# A two-helix minibinder against a four-helix bundle

A phenylalanine sits amid arginines and small side chains on one helix of the target, a four-helix bundle protein from Amniculibacterium. A 68-residue minibinder lays two helices across this surface. All structures and binding outcomes here are computed, and none comes from an experiment.

Target sequence: MERSKRFRNNNFQSIGRFPKIEQYGITNQIRRVTFSISANIAEGISRKTNADKARFINQAYSSSIEVLNFLIISHELTWIETEKYIELRKKIESITNKLNSFYNKLKNNDNLTT

Starting binder: MSEKSSSSKIAKEAKKILKSIRRKFQKFDKKSSKKGSSEEKKKKRKKSMVKLIDFLLDATEKILDLID

Structure prediction before any mutation:
């Protein structure tokens, strides 16, 4: 992995070119995705088997990555101030790290049958 | 391990936190669906969205702390 290809000439420019309708759609989507992180974690906690828990935790992880991508794009579009972006980014990175750690714990306990 | 009372207590507490998240999300959704075309209303909508994300991330960390 050599190039730090920050996508500065591609997807971000495309997103910025469809302002009003796409902005409403993206805003609704990100609210639902952010909520789904907590919903999937809570659902996973209530499951009985580690395989079931891991499935929900993985969904929460995917949603958290999507939120991180949204924060990065929103900061580049100046929708979020830099200080607030740093604050929110720290929170989402902490969440993704904890989700990954928990997922690994679930998979290690589940490996006994192989 | 099949965790008994401790796991059940954690699931109960996580449900409480999720309930409060859902309540906040529904209130926010109501406000956000009132669309304004003025620049001031657009600014408020983005600001409200950021506040909701901030709240949701804080609440998610609380739930994660239950399992740590």
């Amino acid at each position: 992995m050599e190039r730090s290809k920050r996508f500065r000439n591609n997807n971000f420019q495309s997103i910025g070119r469809f302002p009003k309708i796409e902005q409403y759609g993206i805003t609704n989507q990100i609210r639902r995705v952010t909520f789904s992180i907590s919903a999937n974690i809570a659902e996973g906690i209530s499951r009985k088997t580690n395989a079931d828990k891991a499935r929900f935790i993985n969904q929460a992880y995917s949603s958290s990555i999507e939120v991180l991508n949204f924060l990065i794009i929103s900061h580049e579009l100046t929708w979020i101030e830099t200080e607030k972006y740093i604050e929110l980014r720290k929170k989402i990175e902490s969440i993704t790290n904890k989700l990954n750690s928990f997922y690994n714990k679930l998979k290690n306990n589940d490996n006994l049958t192989t | 391990m099949s965790e008994k009372s401790s796991s059940s207590k954690i699931a109960k507490e996580a449900k409480k936190i999720l309930k409060s998240i859902r309540r906040k999300f529904q209130k926010f959704d109501k406000k956000s669906s009132k669309k304004g075309s003025s620049e001031e209303k657009k600014k408020k909508r983005k600001k409200s969205m950021v506040k909701l994300i901030d709240f949701l991330l804080d609440a998610t960390e609380k739930i994660l702390d239950l399992i740590d």

Substitutions are always in the binder. Each mutant is compared with the parent, the best design so far, and is dropped unless it improves on it.

## The middle of the second helix

How would V50Y+I53V+L56H change the interaction with the target? It likely wouldn't, by the prediction. Y50 and H56 add hydrogen bonds to the target's S74, T34 and S38, but binder F28 and L52 lose target R31, perhaps offsetting the gain.

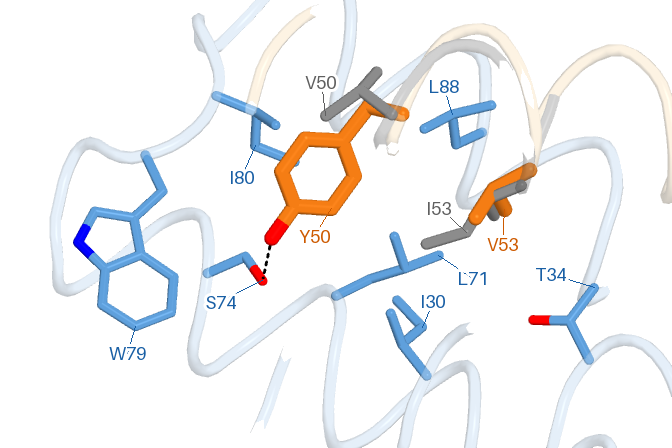
V50Y and I53V near target I30, S74 and W79, with old side chains gray, new ones orange and target residues blue. Only one of the repeated predictions is pictured each time, with dashes for its possible hydrogen bonds; the discussion ignores those that don't recur across predictions.

Is binding impaired by D54M+L57H? Yes, severely, in the prediction. The parent's D54 forms salt bridges with target K84 and K91, while L57 nestles against K91, I92 and I95. The mutant cannot be placed reliably, but polar histidine plausibly suits that greasy patch poorly.

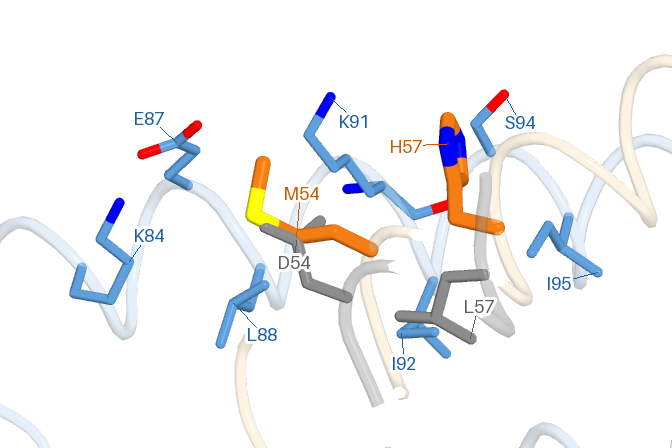
D54M and L57H beside target K84, K91, I92 and I95.

True or false: D29Q+D54L binds less tightly than the parent? True, as predicted. Neutral side chains cannot keep the salt bridges from D29 to target R31 and from D54 to the two lysines. With the pose uncertain, neither loss can be singled out.

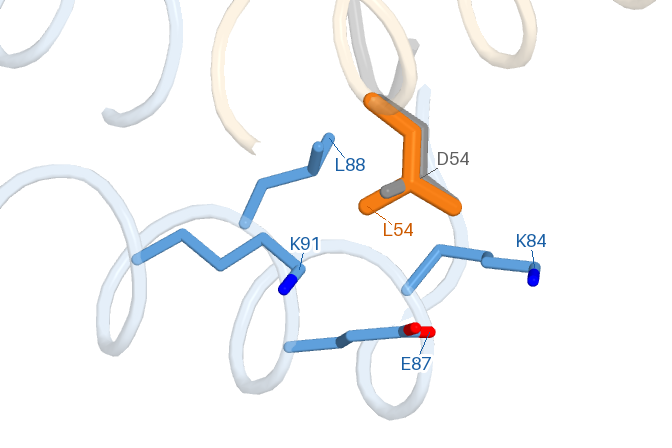
D54L among target K84, E87, L88 and K91.

Does I10W+D54N+L56R compromise binding? Yes, predicted binding falls sharply, and no dependable pose emerges. I10 only grazes the target, whereas L56 rests against target T34 and F35. An arginine there may be unwelcome so near the target's R31 and R32.

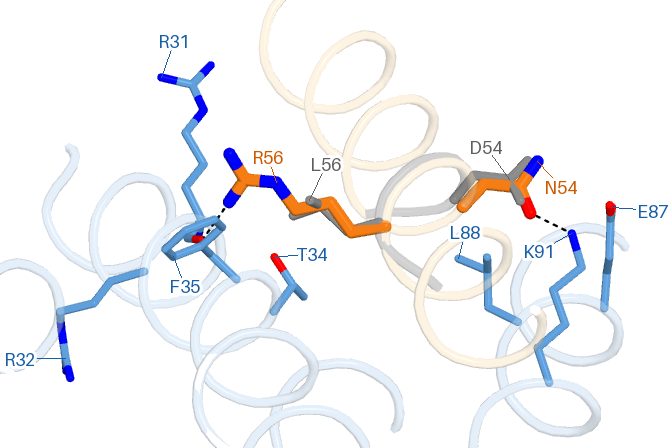
D54N and L56R with target R31, R32, F35 and K91.

## Around target F35 and the far end of the interface

What would K35Y+L52Q+I63W do to the interaction? It is predicted to weaken it. Binder position 35 stays clear of the target, Q52 hydrogen-bonds to target R31, and W63 trades target I41 for S38, A42 and I45. Binder F25 loses target F35 and E61 loses I95, so the bulky tryptophan may disturb the fit.

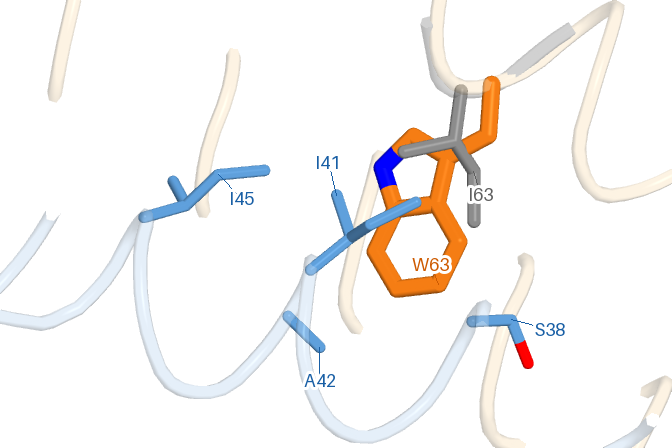
I63W near target S38, I41, A42 and I45.

Is binding impaired by F25W+D68F? No, the model has it preserved. W25 keeps target R32 and F35 but gives up R31, while F68 reaches target K98 and F102. The extra aromatic surface brings no evident net benefit.

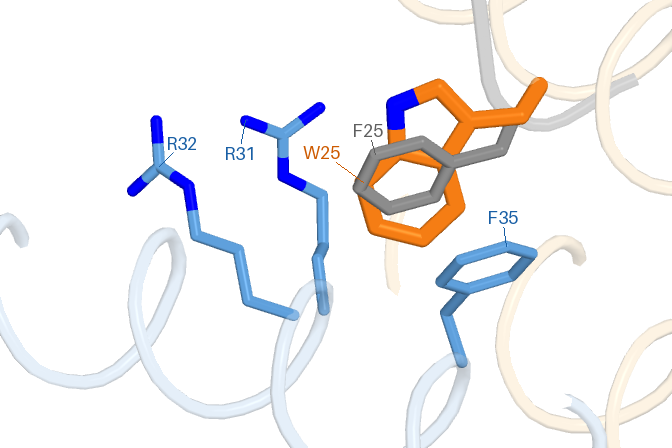
F25W beside target R31, R32 and F35.

True or false: I10T+F28L+L57N loosens the complex? True, and the predicted loss is large, leaving no trustworthy pose. Binder F28 loses the ring that lay against target R31, and position 57 again turns polar beside target I92 and I95, a likely cost.

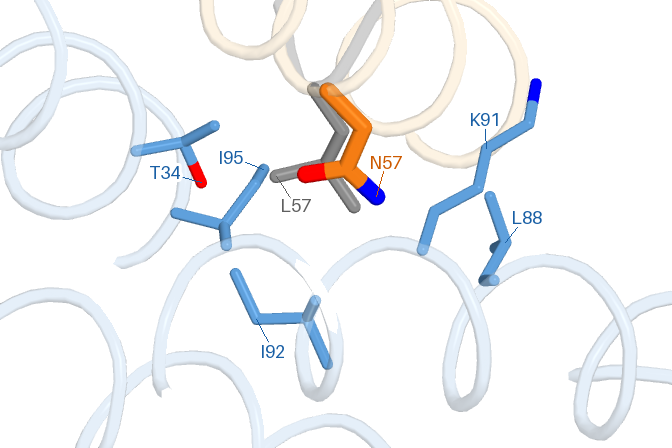
L57N facing target K91, I92 and I95.

## The surface near target S38, I41 and I95

Does A14K+K35N+T60I compromise binding? Yes, according to the prediction. In the parent, A14 skims target A42 and I45, and T60 touches I95. Larger side chains might crowd either spot, though the mutant's placement is too uncertain to tell.

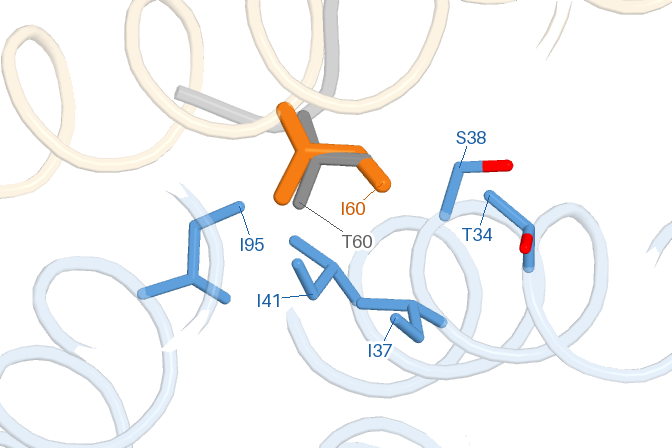
T60I amid target I37, S38, I41 and I95.

How would E61D+I63R change the interaction? It is expected to weaken it, and the pose becomes unreliable. Shortening E61 may break its hydrogen bond to target S94, while R63 brings a charge to where isoleucine met the hydrophobic target I41.

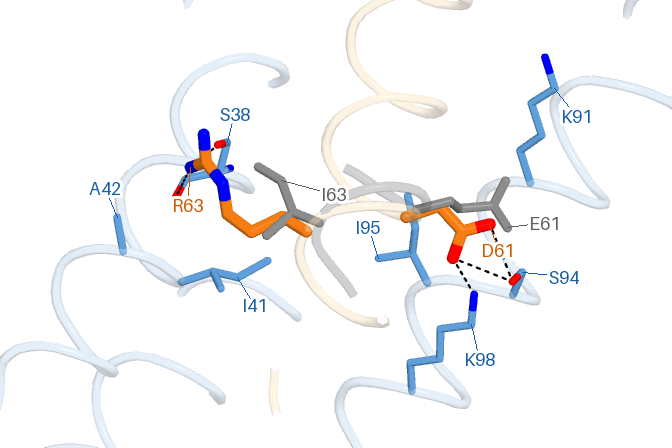
E61D and I63R with target I41, S94 and K98.

Is binding impaired by K35L+L56F+E61Q? No, it is predicted to hold steady. F56 covers target T34 and F35 as leucine did, Q61 keeps the hydrogen bond to S94, and binder L35 makes no lasting contact. The charge at 61 seems dispensable here.

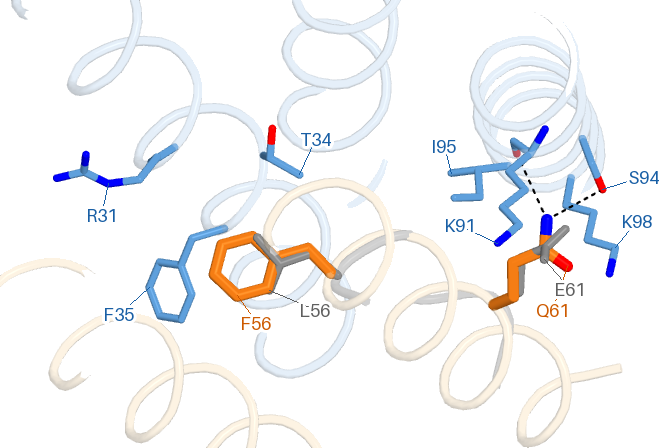
L56F and E61Q near target T34, F35 and S94.

## Both helices along the target's F35 helix

True or false: A11V+L18F+I67V binds less tightly than the parent? False; it is predicted to bind far more tightly, and becomes the parent. V11 now sits firmly against target I45, and V67 keeps I45 and F102. F18 meets the same target residues as leucine, F35, S38, A39 and A42, but its ring may better fill the space over those small side chains. The three substitutions share the credit.

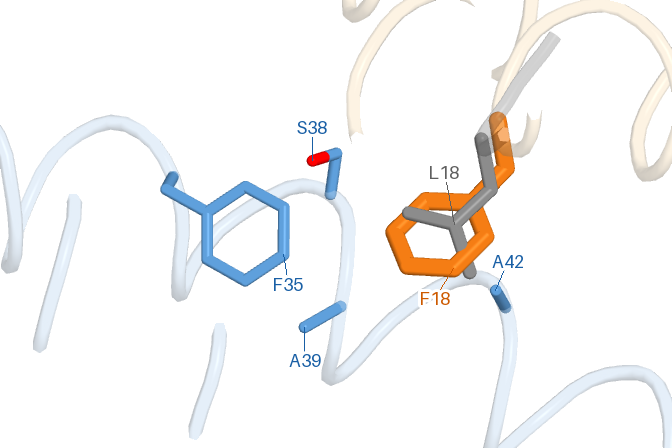
L18F over target F35, S38, A39 and A42.

Does I21Q+T60D compromise binding? Yes, heavily, in the model. Both new side chains hydrogen-bond to target S38, but position 21 gives up its hydrophobic contact with target F35 and the pose shifts. New hydrogen bonds need not repay lost packing.

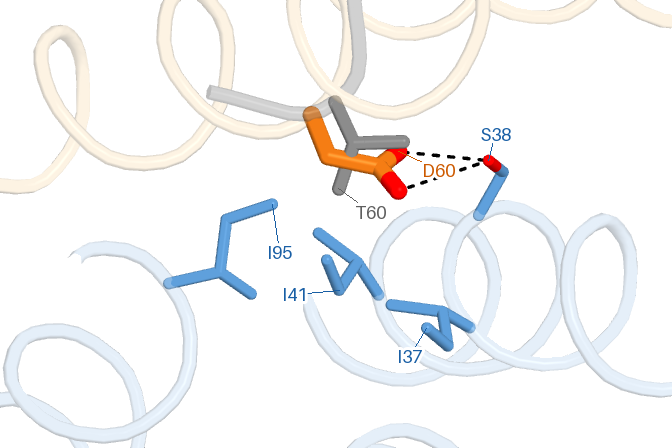
T60D near target I37, S38, I41 and I95.

What would K15Y+F25L+I53L do to the interaction? The computation says it would weaken it. Y15 swaps a hydrogen bond to target S46 for one to the A42 backbone. L25 loses target R32, and L53 leaves R31 for I30 and L88. Thinner cover of the arginines is one possible cause.

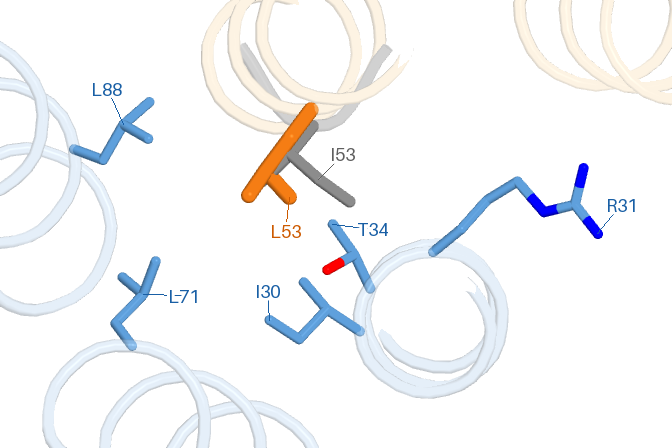
I53L among target I30, R31, T34 and L88.

Is binding impaired by F28Y+M49V+I63V? Yes, it is predicted to be. Y28 and the shorter V49 both let go of target R31, while V63 only brushes I41 and I45. Again, uncovering the hydrocarbon stem of R31 may matter.

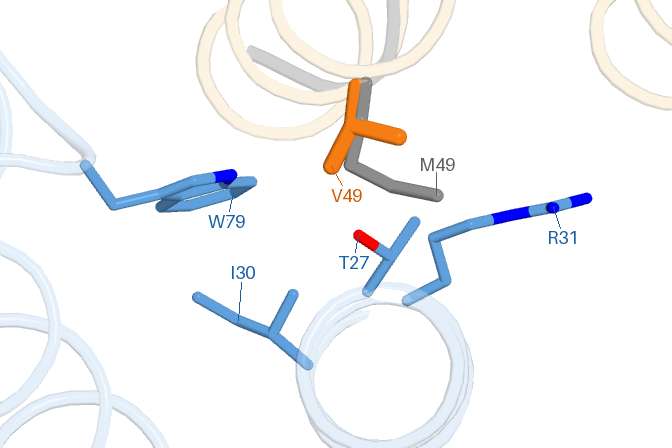
M49V beside target T27, R31 and W79.

True or false: T60D+I63M loosens the complex? False; predicted binding tightens, and this mutant becomes the parent. D60 hydrogen-bonds to target S38, and flexible M63 spreads over S38, I41 and A42, where isoleucine hardly reached I41. Since T60D fared badly with I21Q in the same background, its companion evidently matters.

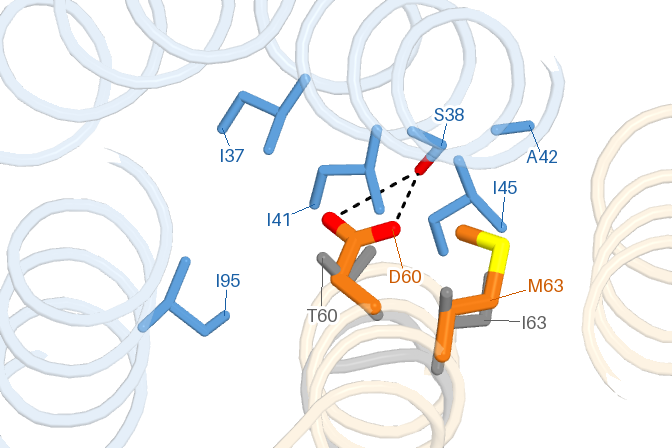
T60D and I63M with target S38, I41, A42 and I95.

Does D60M+V67H compromise binding? Yes, the predicted drop is steep. M60 touches more of the target, including T34 and I37, but forfeits the S38 hydrogen bond. H67 puts a polar ring against the hydrophobic target I45 and F102. Either could be responsible.

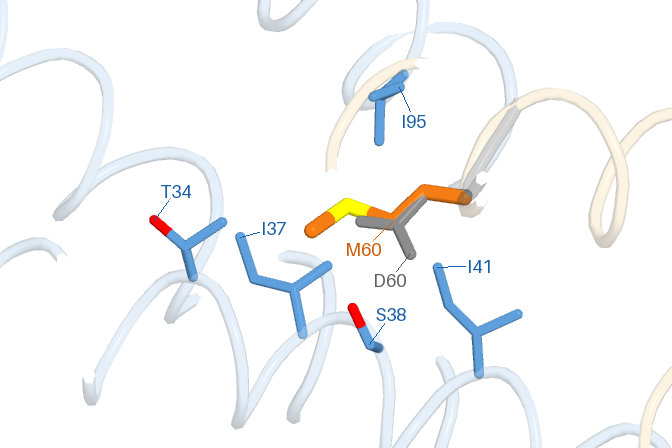
D60M amid target T34, I37, S38, I41 and I95.

How would F18W+I21Y+K46V change the interaction? It would weaken it, the model suggests. W18 retains the contacts of phenylalanine, but Y21 disengages from target F35 and S38, and V46 scarcely reaches target W79. Position 21 may have no room for a ring.

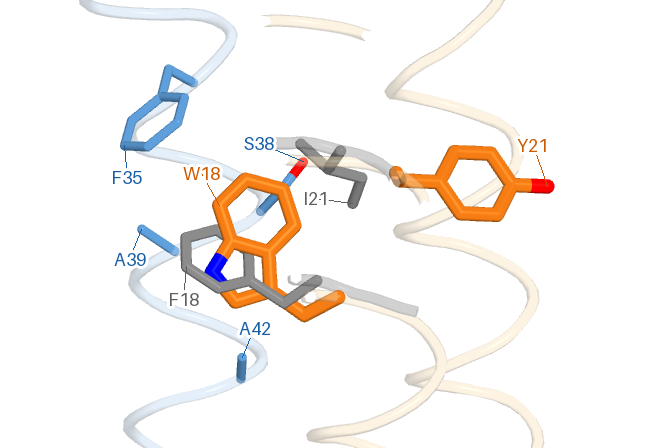
F18W and I21Y by target F35, S38, A39 and A42.

## The second helix near target K91

Is binding impaired by D54N+L56M? Not at all; it is predicted to improve, and both substitutions carry forward. N54 exchanges two salt bridges for a hydrogen bond to target K91, but also removes a negative charge beside target E87, which may relieve repulsion. M56 keeps target T34 and F35. The earlier setback with D54N may therefore have come from I10W or L56R, although the parent differed.

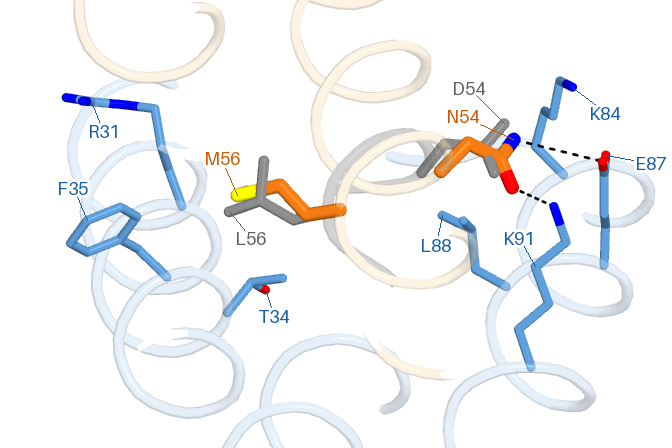
D54N and L56M with target T34, F35, E87 and K91.

True or false: K15H+L57H+D60L binds less tightly than the parent? True, and by a wide predicted margin. H15 is out of contact, H57 loses target T34, and L60 cannot hydrogen-bond to S38. Binder I21 also slips off target F35 and S38. The result echoes earlier mutants at both 57 and 60.

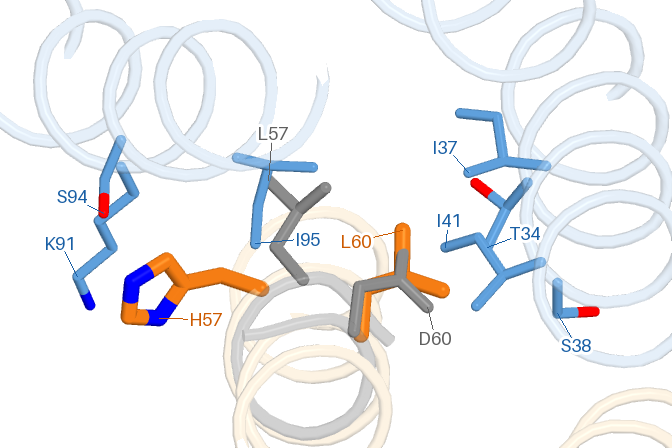
L57H and D60L near target S38, K91 and I95.

## What this target wants

The best design carries A11V+L18F+D54N+L56M+T60D+I63M+I67V and is predicted to bind far better than the start, with a confidently modelled interface.

Final binder: MSEKSSSSKIVKEAKKIFKSIRRKFQKFDKKSSKKGSSEEKKKKRKKSMVKLINFMLDADEKMLDLVD

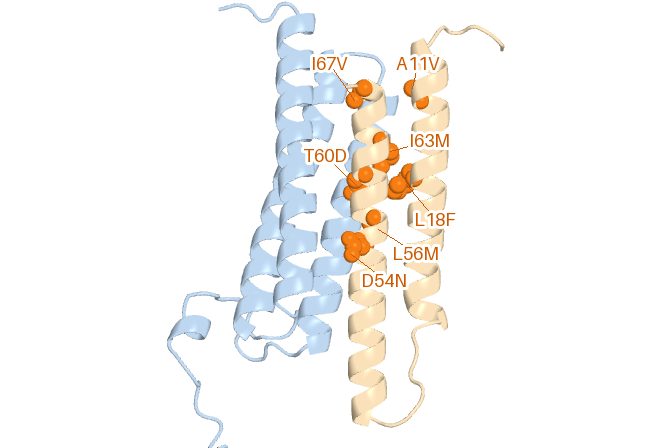
The final complex, with the target pale blue, the binder pale orange and side chains that differ from the start as orange spheres.

Every mutant combines substitutions, so preferences at single positions are inferences. The predictions favor a hydrophobic collar around target F35: phenylalanine at binder positions 18 and 25, isoleucine at 21, and methionine or another uncharged side chain at 56. They favor keeping F28, M49 and the D29 salt bridge around target R31.

Further along, they favor leucine at 57 against target I95, methionine at 63 over I41 and A42, and valine at 11 and 67 against I45. Polar groups fit where they have a partner: aspartate at 60 for target S38, alongside M63; asparagine at 54 for K91, alongside M56; and glutamate or glutamine at 61 for S94.

The computed results argue against polar side chains at 21, 57 and 67, arginine at 56 or 63, and larger hydrophobic side chains at 60. Extra contacts alone do not reliably improve predicted binding.